A nanobody against a bacterial ChaN domain-containing protein

Target, the haem-binding uptake Tiki superfamily ChaN domain-containing protein: MHLITTPIPLSFVTENANCTNPDGKSLCKAVVDVDRKIMVIGGSMHVDEEEMLLDEESEQNNLWGVNLYPDQFGTSDFVEFDSMINLRPNLGNRSRSVENVETQKQILSIVSSLVHA

Starting nanobody, numbered sequentially along its chain: QVQLVESGGGLVQAGGSLRLSCAASGRTKHLLVMGWFRQAPGKERESVAAINLIEDSTHYADSVKGRFTISRDNSKNTVYLQMNSLKPEDTAVYYCAASLHPSYDFEELVRYWGQGTQVTVSS

Predicted complex (target, then binder):
């Protein structure tokens, strides 16, 4: 499990894609801090990545979970908005997705800045 | 790390009451929700009650509403489950649970578990 504060190559995401979805596709779990523009990757659960960011002084309301599919890099399928930690009734987010479009754009921008080919 | 220690379980006759306690120790400042799950023999573990440690809002399973009350002691990082009007169907191991996340119902969001305390309700 790795705290990402500076850009990393896609190959590092691939090395940390240690989870599998029901279709058998490998994915790398990530939790993104939209204020600090950093993330944690490679945990077995998003809650573990969330805890690492909280220990690094992130604020709870800035933390969003995603799944990265390294085989889909460069497509709209690279980042999947799906995590139990996204259930944030206090922020009006009532699903596993990220419902606010501006928050989605922030997450996509941050991931794009932190992961290069 | 957070440690959760349950107490107050035991044997009680139907219609009786028990009060469970769960004390949290260690790095508790990030905890947002504490609560209780239970598991009866041969059944899946289920959420019973939860309390948000910032807002004091509570959530209960339908099967226990009106009979069980969750509360907390702000000064001691301790939550309580007052169980009234107990039924044989309430017989289970009760687990204290704590989460860094504000959602109440999802076992996969639980970060820390207690070891469990047996509650047995005889007819």
């Amino acid at each position: 499990m790795h705290l990402i504060t500076t850009p990393i190559p896609l190959s590092f995401v691939t090395e940390n894609a240690n989870c599998t979805n029901p279709d058998g596709k490998s994915l790398c779990k990530a939790v993104v801090d939209v204020d600090r523009k950093i993330m944690v990757i490679g945990g077995s659960m998003h809650v573990d990545e969330e805890e690492m960011l909280l220990d690094e002084e992130s604020e709870q309301n800035n933390l969003w979970g995603v799944n990265l599919y390294p085989d889909q890099f460069g497509t709209s399928d690279f980042v999947e908005f799906d995590s139990m930690i996204n259930l944030r009734p206090n922020l009006g987010n009532r699903s596993r997705s990220v419902e606010n479009v501006e928050t989605q754009k922030q997450i996509l921008s941050i991931v794009s800045s932190l992961v290069h080919a | 790390q957070v440690q959760l220690v349950e107490s107050g379980g035991g044997l009680v006759q139907a219609g009786g009451s028990l009060r469970l306690s769960c004390a949290a120790s260690g790095r508790t400042k990030h905890l947002l929700v504490m609560g209780w799950f239970r598991q009866a023999p041969g059944k899946e573990r289920e959420s019973v009650a939860a309390i948000n440690l910032i807002e004091d809002s509570t959530h209960y399973a339908d099967s226990v509403k009106g009979r069980f009350t969750i509360s907390r002691d702000n000064s001691k990082n301790t939550v309580y489950l007052q169980m009234n009007s107990l039924k044989p169907e309430d017989t289970a191991v009760y687990y204290c649970a704590a989460s860094l996340h504000p959602s109440y119902d999802f076992e996969e969001l639980v970060r820390y578990w207690g070891q469990g305390t047996q509650v047995t309700v005889s007819s």

None of these binders was made or assayed, so every structure and outcome here is a prediction.

Design 1. L100→Q + H101→Y changed adjacent residues in the nanobody's CDR3. Their original partners were unknown, since the starting sequence had no reliable placement on the target. Predicted affinity fell. The variant could not be placed reliably either, leaving no contacts to explain the drop, and the starting sequence remained the parent.

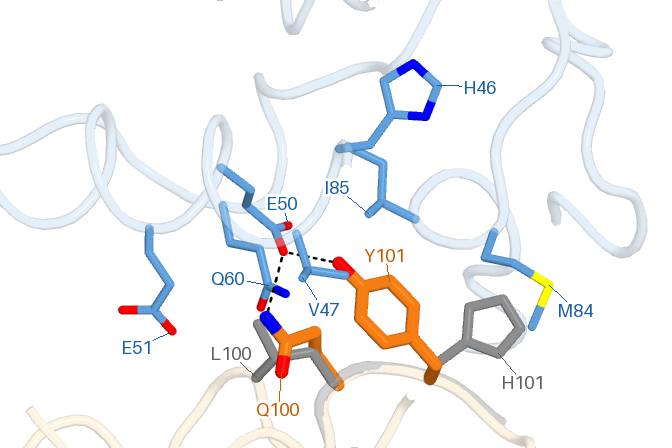
L100→Q + H101→Y near target V47, E50, E51, Q60, M84 and I85, with the old binder laid onto the new pose (old side chains gray, new ones orange, target residues blue). The close-ups each come from a single predicted structure, whose polar contacts are dashed; a bond that most other predictions lack is treated as absent in the text.

Design 2. S103→V + R111→I replaced two polar CDR3 residues, neither with a known partner, by branched hydrophobic ones. Predicted affinity rose sharply, and this design became the parent. The nanobody now had a well-defined position, with I111 resting against target V47 and E51 and V103 grazing target L87. Isoleucine probably suited the nonpolar surface of V47 and the carbon stem of E51, though the two substitutions were not separated.

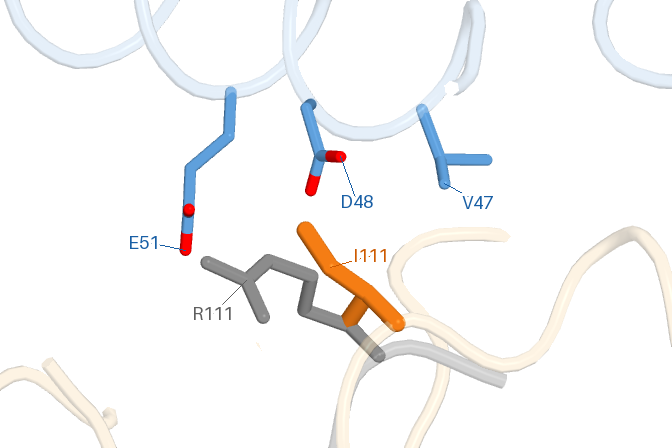
R111→I beside target V47, D48 and E51.

Design 3. L109→Q + I111→L altered two CDR3 residues that lay against target helices, L109 on M84 and I85, and I111 on V47 and E51. By the model, the variant was much less likely to bind, and it was dropped. No dependable binding mode remained. Glutamine put a polar amide where a leucine had met hydrophobic side chains, a plausible cause, but the shifted branch at 111 may also have spoiled the fit.

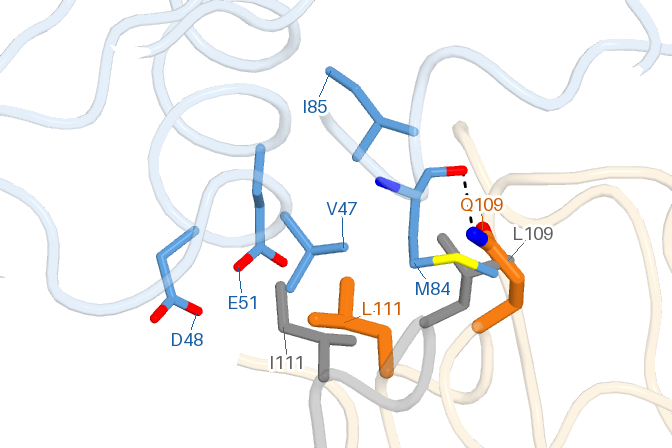
L109→Q + I111→L among target V47, D48, E51, M84 and I85.

Design 4. L100→H + V103→G were both in CDR3. L100 had leaned on target E50 and E51 while its backbone hydrogen-bonded to target Q60, and V103 had just reached target L87. Predicted affinity fell steeply, so design 2 stayed the parent. The nanobody's placement became uncertain. A flat, polar imidazole may have fitted the glutamate stems less well than leucine, and glycine may have loosened the loop.

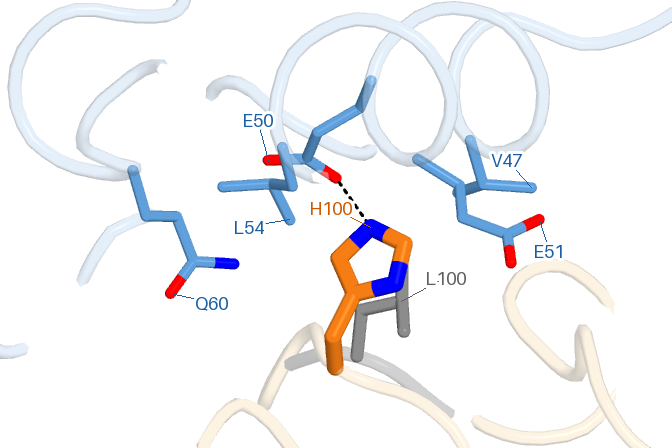
L100→H near target V47, E50, E51, L54 and Q60.

Design 5. L32→S + F106→W shrank a CDR1 residue that brushed target Q60 and enlarged a CDR3 ring that sat on target M84. Predicted affinity was essentially unchanged, and the parent was kept. Neither new residue held a lasting contact, and the nanobody's H30 lost its hydrogen bond to target D55. These interactions seemed to matter little in this parent, unless the substitutions offset each other.

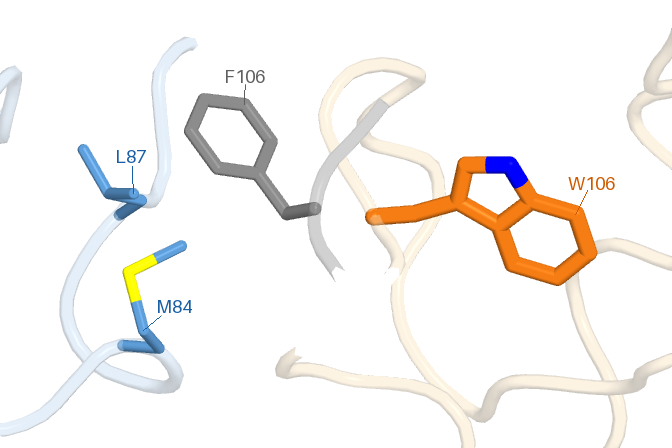
F106→W with target M84 and L87.

Design 6. L109→Q + Y112→K changed the CDR3 leucine on target M84 and I85, along with a tyrosine that both lay against target E51 and hydrogen-bonded to it. The result was a large decrease in predicted affinity, and both substitutions were discarded. The model no longer settled on a complex. Lysine could in principle have paired with E51, but that did not rescue a design lacking both the tyrosine ring and the leucine.

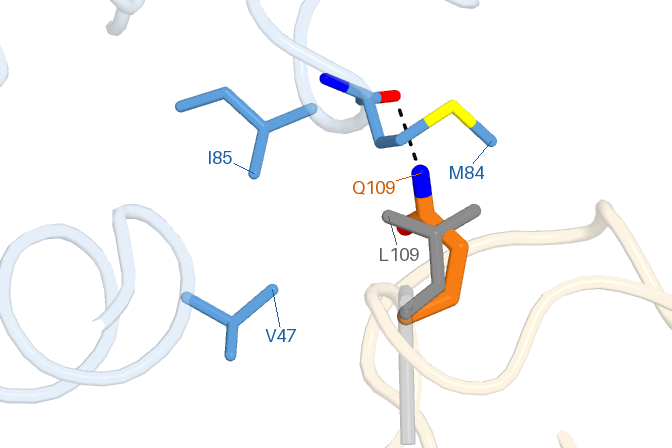
L109→Q near target V47, M84 and I85.

Design 7. H101→Q + E108→W replaced two well-connected CDR3 residues. H101 had hydrogen-bonded to target E50 and nestled against E50, I85 and R88, while E108 had touched target M84 and formed a salt bridge with target R96. This variant was far less likely to bind, by the model, and was set aside. Its position on the target was unresolved. Glutamine can donate a hydrogen bond but lacks histidine's ring, and tryptophan cannot balance arginine's charge, so either loss could have contributed.

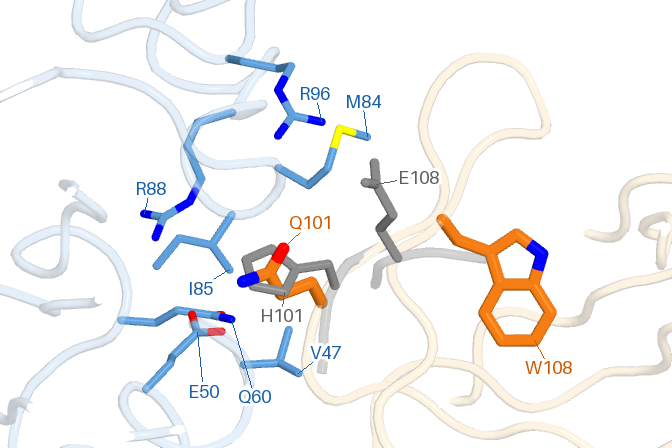
H101→Q + E108→W laid onto the parent's pose, near target V47, E50, Q60, M84, I85, R88 and R96.

Design 8. H101→T + E108→R revisited the histidine bonded to target E50 and the glutamate paired with target R96. Predicted affinity again fell a long way, leaving the parent in place. No credible binding mode emerged. Threonine was probably too short to span the histidine's partners, and arginine at 108 would have set a positive charge against R96.

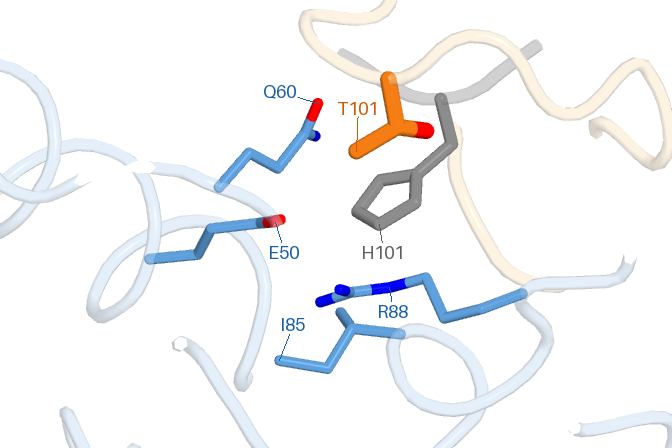
H101→T laid onto the parent's pose, near target E50, Q60, I85 and R88.

Design 9. H101→L + V110→F made CDR3 more hydrophobic. H101 had sat among target E50, I85 and R88, and V110 had only skimmed target M45 and V47. Predicted affinity decreased greatly, and neither substitution was retained. The complex lost its defined arrangement. Leucine could not supply the hydrogen bond to E50, and phenylalanine may have been too bulky for the space at 110.

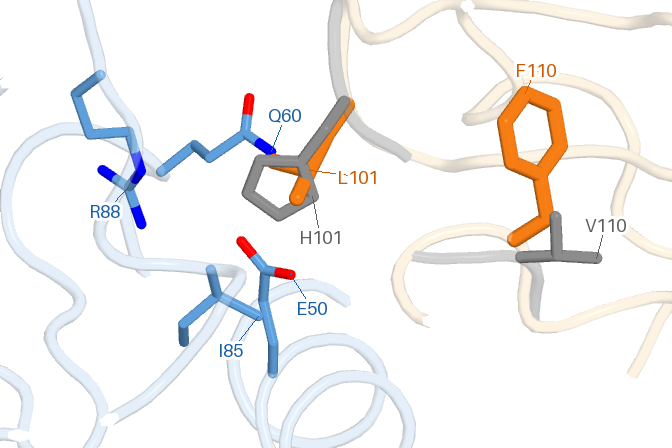
H101→L + V110→F laid onto the parent's pose, with target E50, Q60, I85 and R88.

Design 10. D105→P + E108→G removed two acidic CDR3 side chains. D105 had no persistent target partner, whereas E108 had contacted target M84 and R96. Predicted affinity fell, and design 2 remained the parent. The nanobody stayed docked, and its V103 gained contact with target P89, but P105 engaged nothing and G108 only grazed M84. The missing salt bridge was the likeliest cost, although proline and glycine could also have changed the loop's shape.

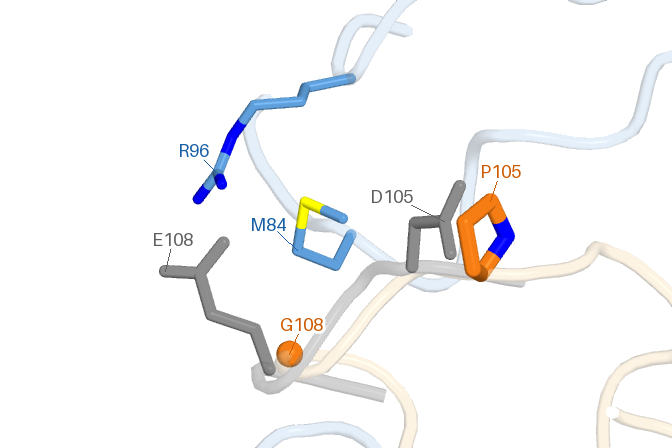
D105→P + E108→G with target M84 and R96.

Design 11. L32→K + P102→E introduced a charge into each of CDR1 and CDR3. L32 had lightly touched target Q60, and P102 had made no regular target contact. The model found this design more likely to bind, and it became the parent. K32 hydrogen-bonded to Q60 and V103 settled more firmly on target L87, though H30 lost its bond to target D55. Lysine's long, amine-tipped chain plausibly suited the Q60 amide better than leucine. E102 had no lasting partner, but an indirect effect on the loop could not be excluded.

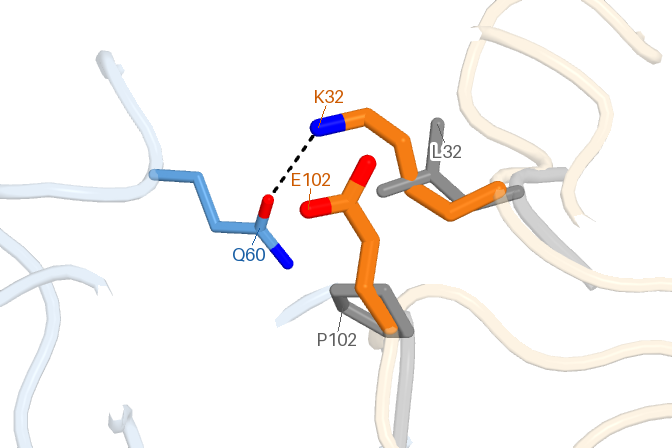
L32→K + P102→E with target Q60.

Design 12. K32→T + H101→I put β-branched residues in place of the lysine bonded to target Q60 and the histidine bonded to target E50. Predicted affinity fell heavily, so design 11 stayed the parent. The variant could not be placed with any certainty. Threonine probably could not reach Q60, and isoleucine offered neither a ring nor a hydrogen-bond donor in the space between E50, I85 and R88.

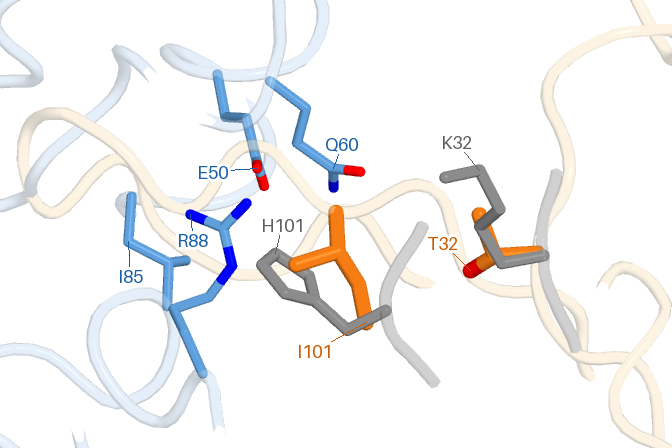
K32→T + H101→I laid onto the parent's pose, near target E50, Q60, I85 and R88.

Design 13. L100→V + L109→Q changed the CDR3 leucine on target E50 and E51 and the one on target M84 and I85. By the model, binding became much less likely, and the pair was rejected. There was no stable placement to inspect. Valine's shorter reach may have left a gap at 100. L109→Q had now accompanied a large loss with three different partners, which cast suspicion on it without isolating it.

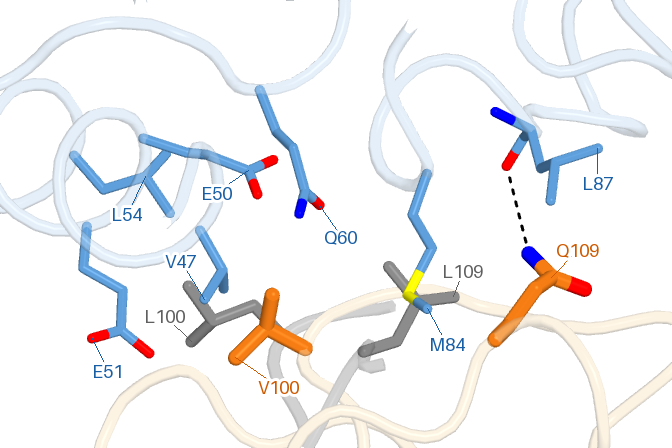
L100→V + L109→Q among target V47, E50, E51, L54, Q60, M84 and L87.

Design 14. H101→Y + L109→F put larger aromatic side chains at the histidine's site by target E50, I85 and R88 and the leucine's site on target M84 and I85. A steep fall in predicted affinity followed, and the parent was unchanged. The binding mode was again undefined. Both old residues had touched I85, so enlarging them together may have crowded that part of the target.

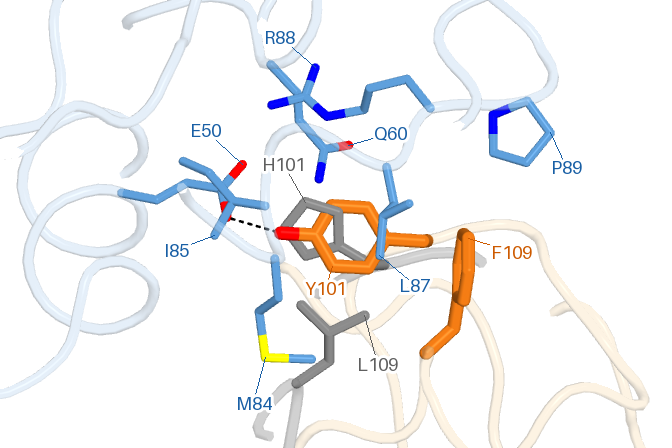
H101→Y + L109→F among target E50, Q60, M84, I85, L87, R88 and P89.

Design 15. K32→S + F106→W replaced the lysine bonded to target Q60 and the phenylalanine that, in this parent, covered target M84 and L87. Predicted affinity decreased, and the design was not carried forward. Neither S32 nor W106 kept a consistent contact. The same two residues had been neutral in design 5, whose parent had leucine at 32, so the drop suggested that the bond from K32 was worth keeping. The lost contact with L87 may also have counted.

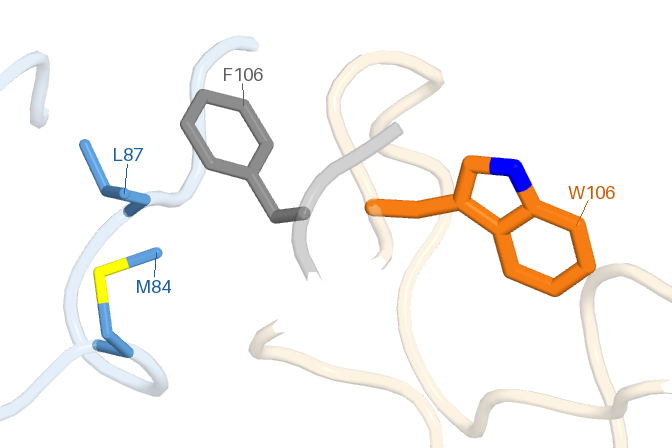
F106→W near target M84 and L87.

Design 16. F106→L + Y112→F trimmed two CDR3 aromatics, the first lying on target M84 and L87 and the second resting on and hydrogen-bonding to target E51. Predicted affinity fell sharply, and design 11 remained the parent. L106 kept M84 but lost L87, while F112 made only glancing contact with E51. Phenylalanine lacks the hydroxyl that lets tyrosine bond to a carboxylate, which offered a likely explanation, though both positions had lost contact.

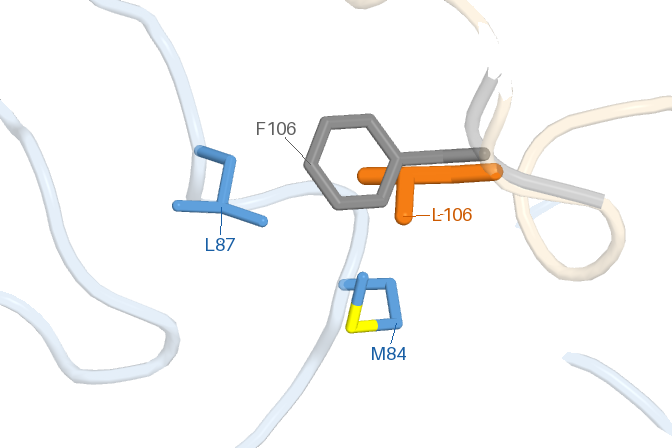
F106→L beside target M84 and L87.

Design 17. K32→L + L100→R restored the original leucine in place of the lysine bonded to target Q60, and put a positive charge where L100 had lain on target E50 and E51. The variant was much less likely to bind, by the model, and was discarded. R100 did form a salt bridge with E51, touch target L54 and retain the backbone bond to Q60, but it left E50, and L32 had no steady partner. Elsewhere, the nanobody's V103, E108 and I111 picked up target P89, M45 and D48, respectively, while H30 came off L54 and F106 off target L87. Arginine may have shifted the whole interface, and complementary charge evidently did not repay the combined losses.

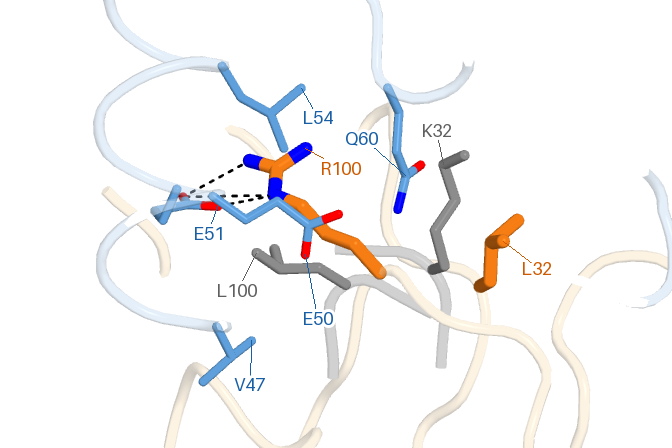
K32→L + L100→R near target V47, E50, E51, L54 and Q60.

Design 18. V33→T + F106→K changed a CDR1 valine with no regular target contact and the CDR3 phenylalanine on target M84 and L87. Predicted affinity increased, making this the new parent. K106 lay along M84, presumably using its carbon chain, and T33 had no lasting partner. The nanobody's H30 regained its hydrogen bond to target D55, and V103 met target P89. A small adjustment of the loops may have helped, but neither substitution could be credited alone. Position 106 apparently needed no ring, which pointed further to Y112→F as the main cost in design 16.

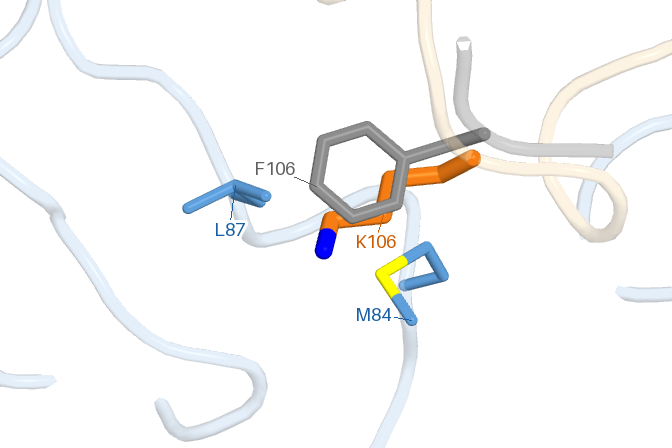
F106→K beside target M84 and L87.

Design 19. K29→P + N52→S changed a residue in CDR1 and one in CDR2, neither in sustained contact with the target. Predicted affinity rose, and both substitutions were kept. P29 and S52 made no lasting contacts either, so the interface did not explain the gain. Proline might have stiffened CDR1 next to H30, but that remained conjecture.

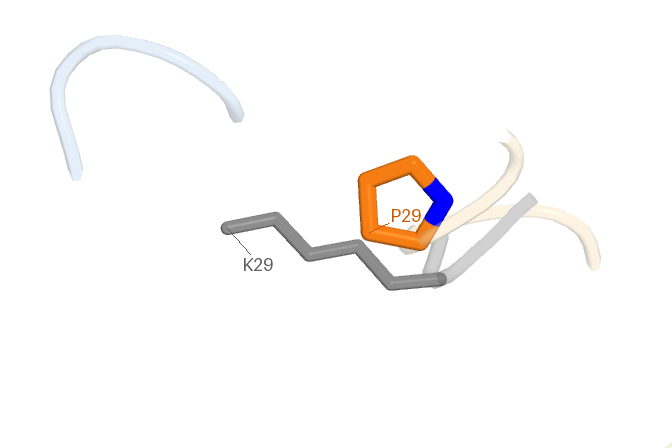
K29→P, with no target residue close enough to be drawn.

Design 19 was the best overall, with a confidently modelled interface and a predicted affinity far above the start. It carried K29→P + L32→K + V33→T + N52→S + P102→E + S103→V + F106→K + R111→I.

Final nanobody: QVQLVESGGGLVQAGGSLRLSCAASGRTPHLKTMGWFRQAPGKERESVAAISLIEDSTHYADSVKGRFTISRDNSKNTVYLQMNSLKPEDTAVYYCAASLHEVYDKEELVIYWGQGTQVTVSS

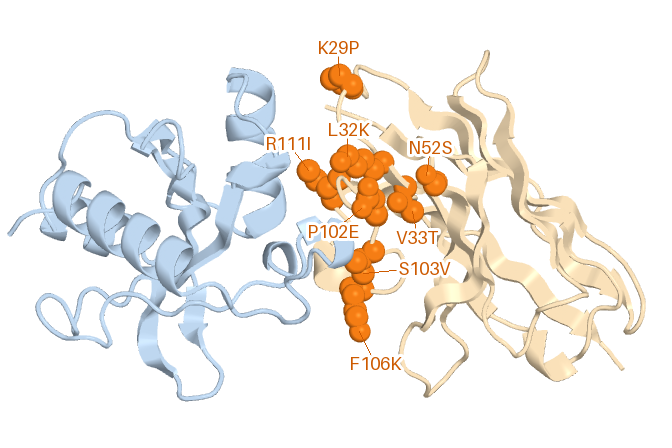
The whole final complex, with the target pale blue, the binder pale orange and the side chains that differ from the start as orange spheres.

The predictions favored a binder whose CDR3 combined snug nonpolar contacts with well-placed polar ones. On the nonpolar side, that meant leucine at 109 on target M84 and I85, isoleucine at 111 on target V47 and E51, valine at 103 on target L87 and P89, and leucine at 100 along target E50 and E51, with its backbone bonded to Q60. On the polar side, it meant histidine at 101, bonded to target E50 and fitted against I85 and R88, glutamate at 108 opposite target R96, and tyrosine at 112 bonded to target E51. CDR1 added support, with H30 on target L54 and D55 and a long hydrogen-bond donor, K32, reaching Q60. Position 106 was more forgiving, and lysine there finished against both M84 and L87.

Because substitutions always came in pairs, these preferences were inferred. The predictions disfavored every design that replaced the binder's L100, H101, E108, L109 or Y112, even with similar side chains. They argued especially against a polar residue at 109, losing the acid at 108 or the hydroxyl at 112, and giving up a close fit to place a positive charge near the target's glutamates.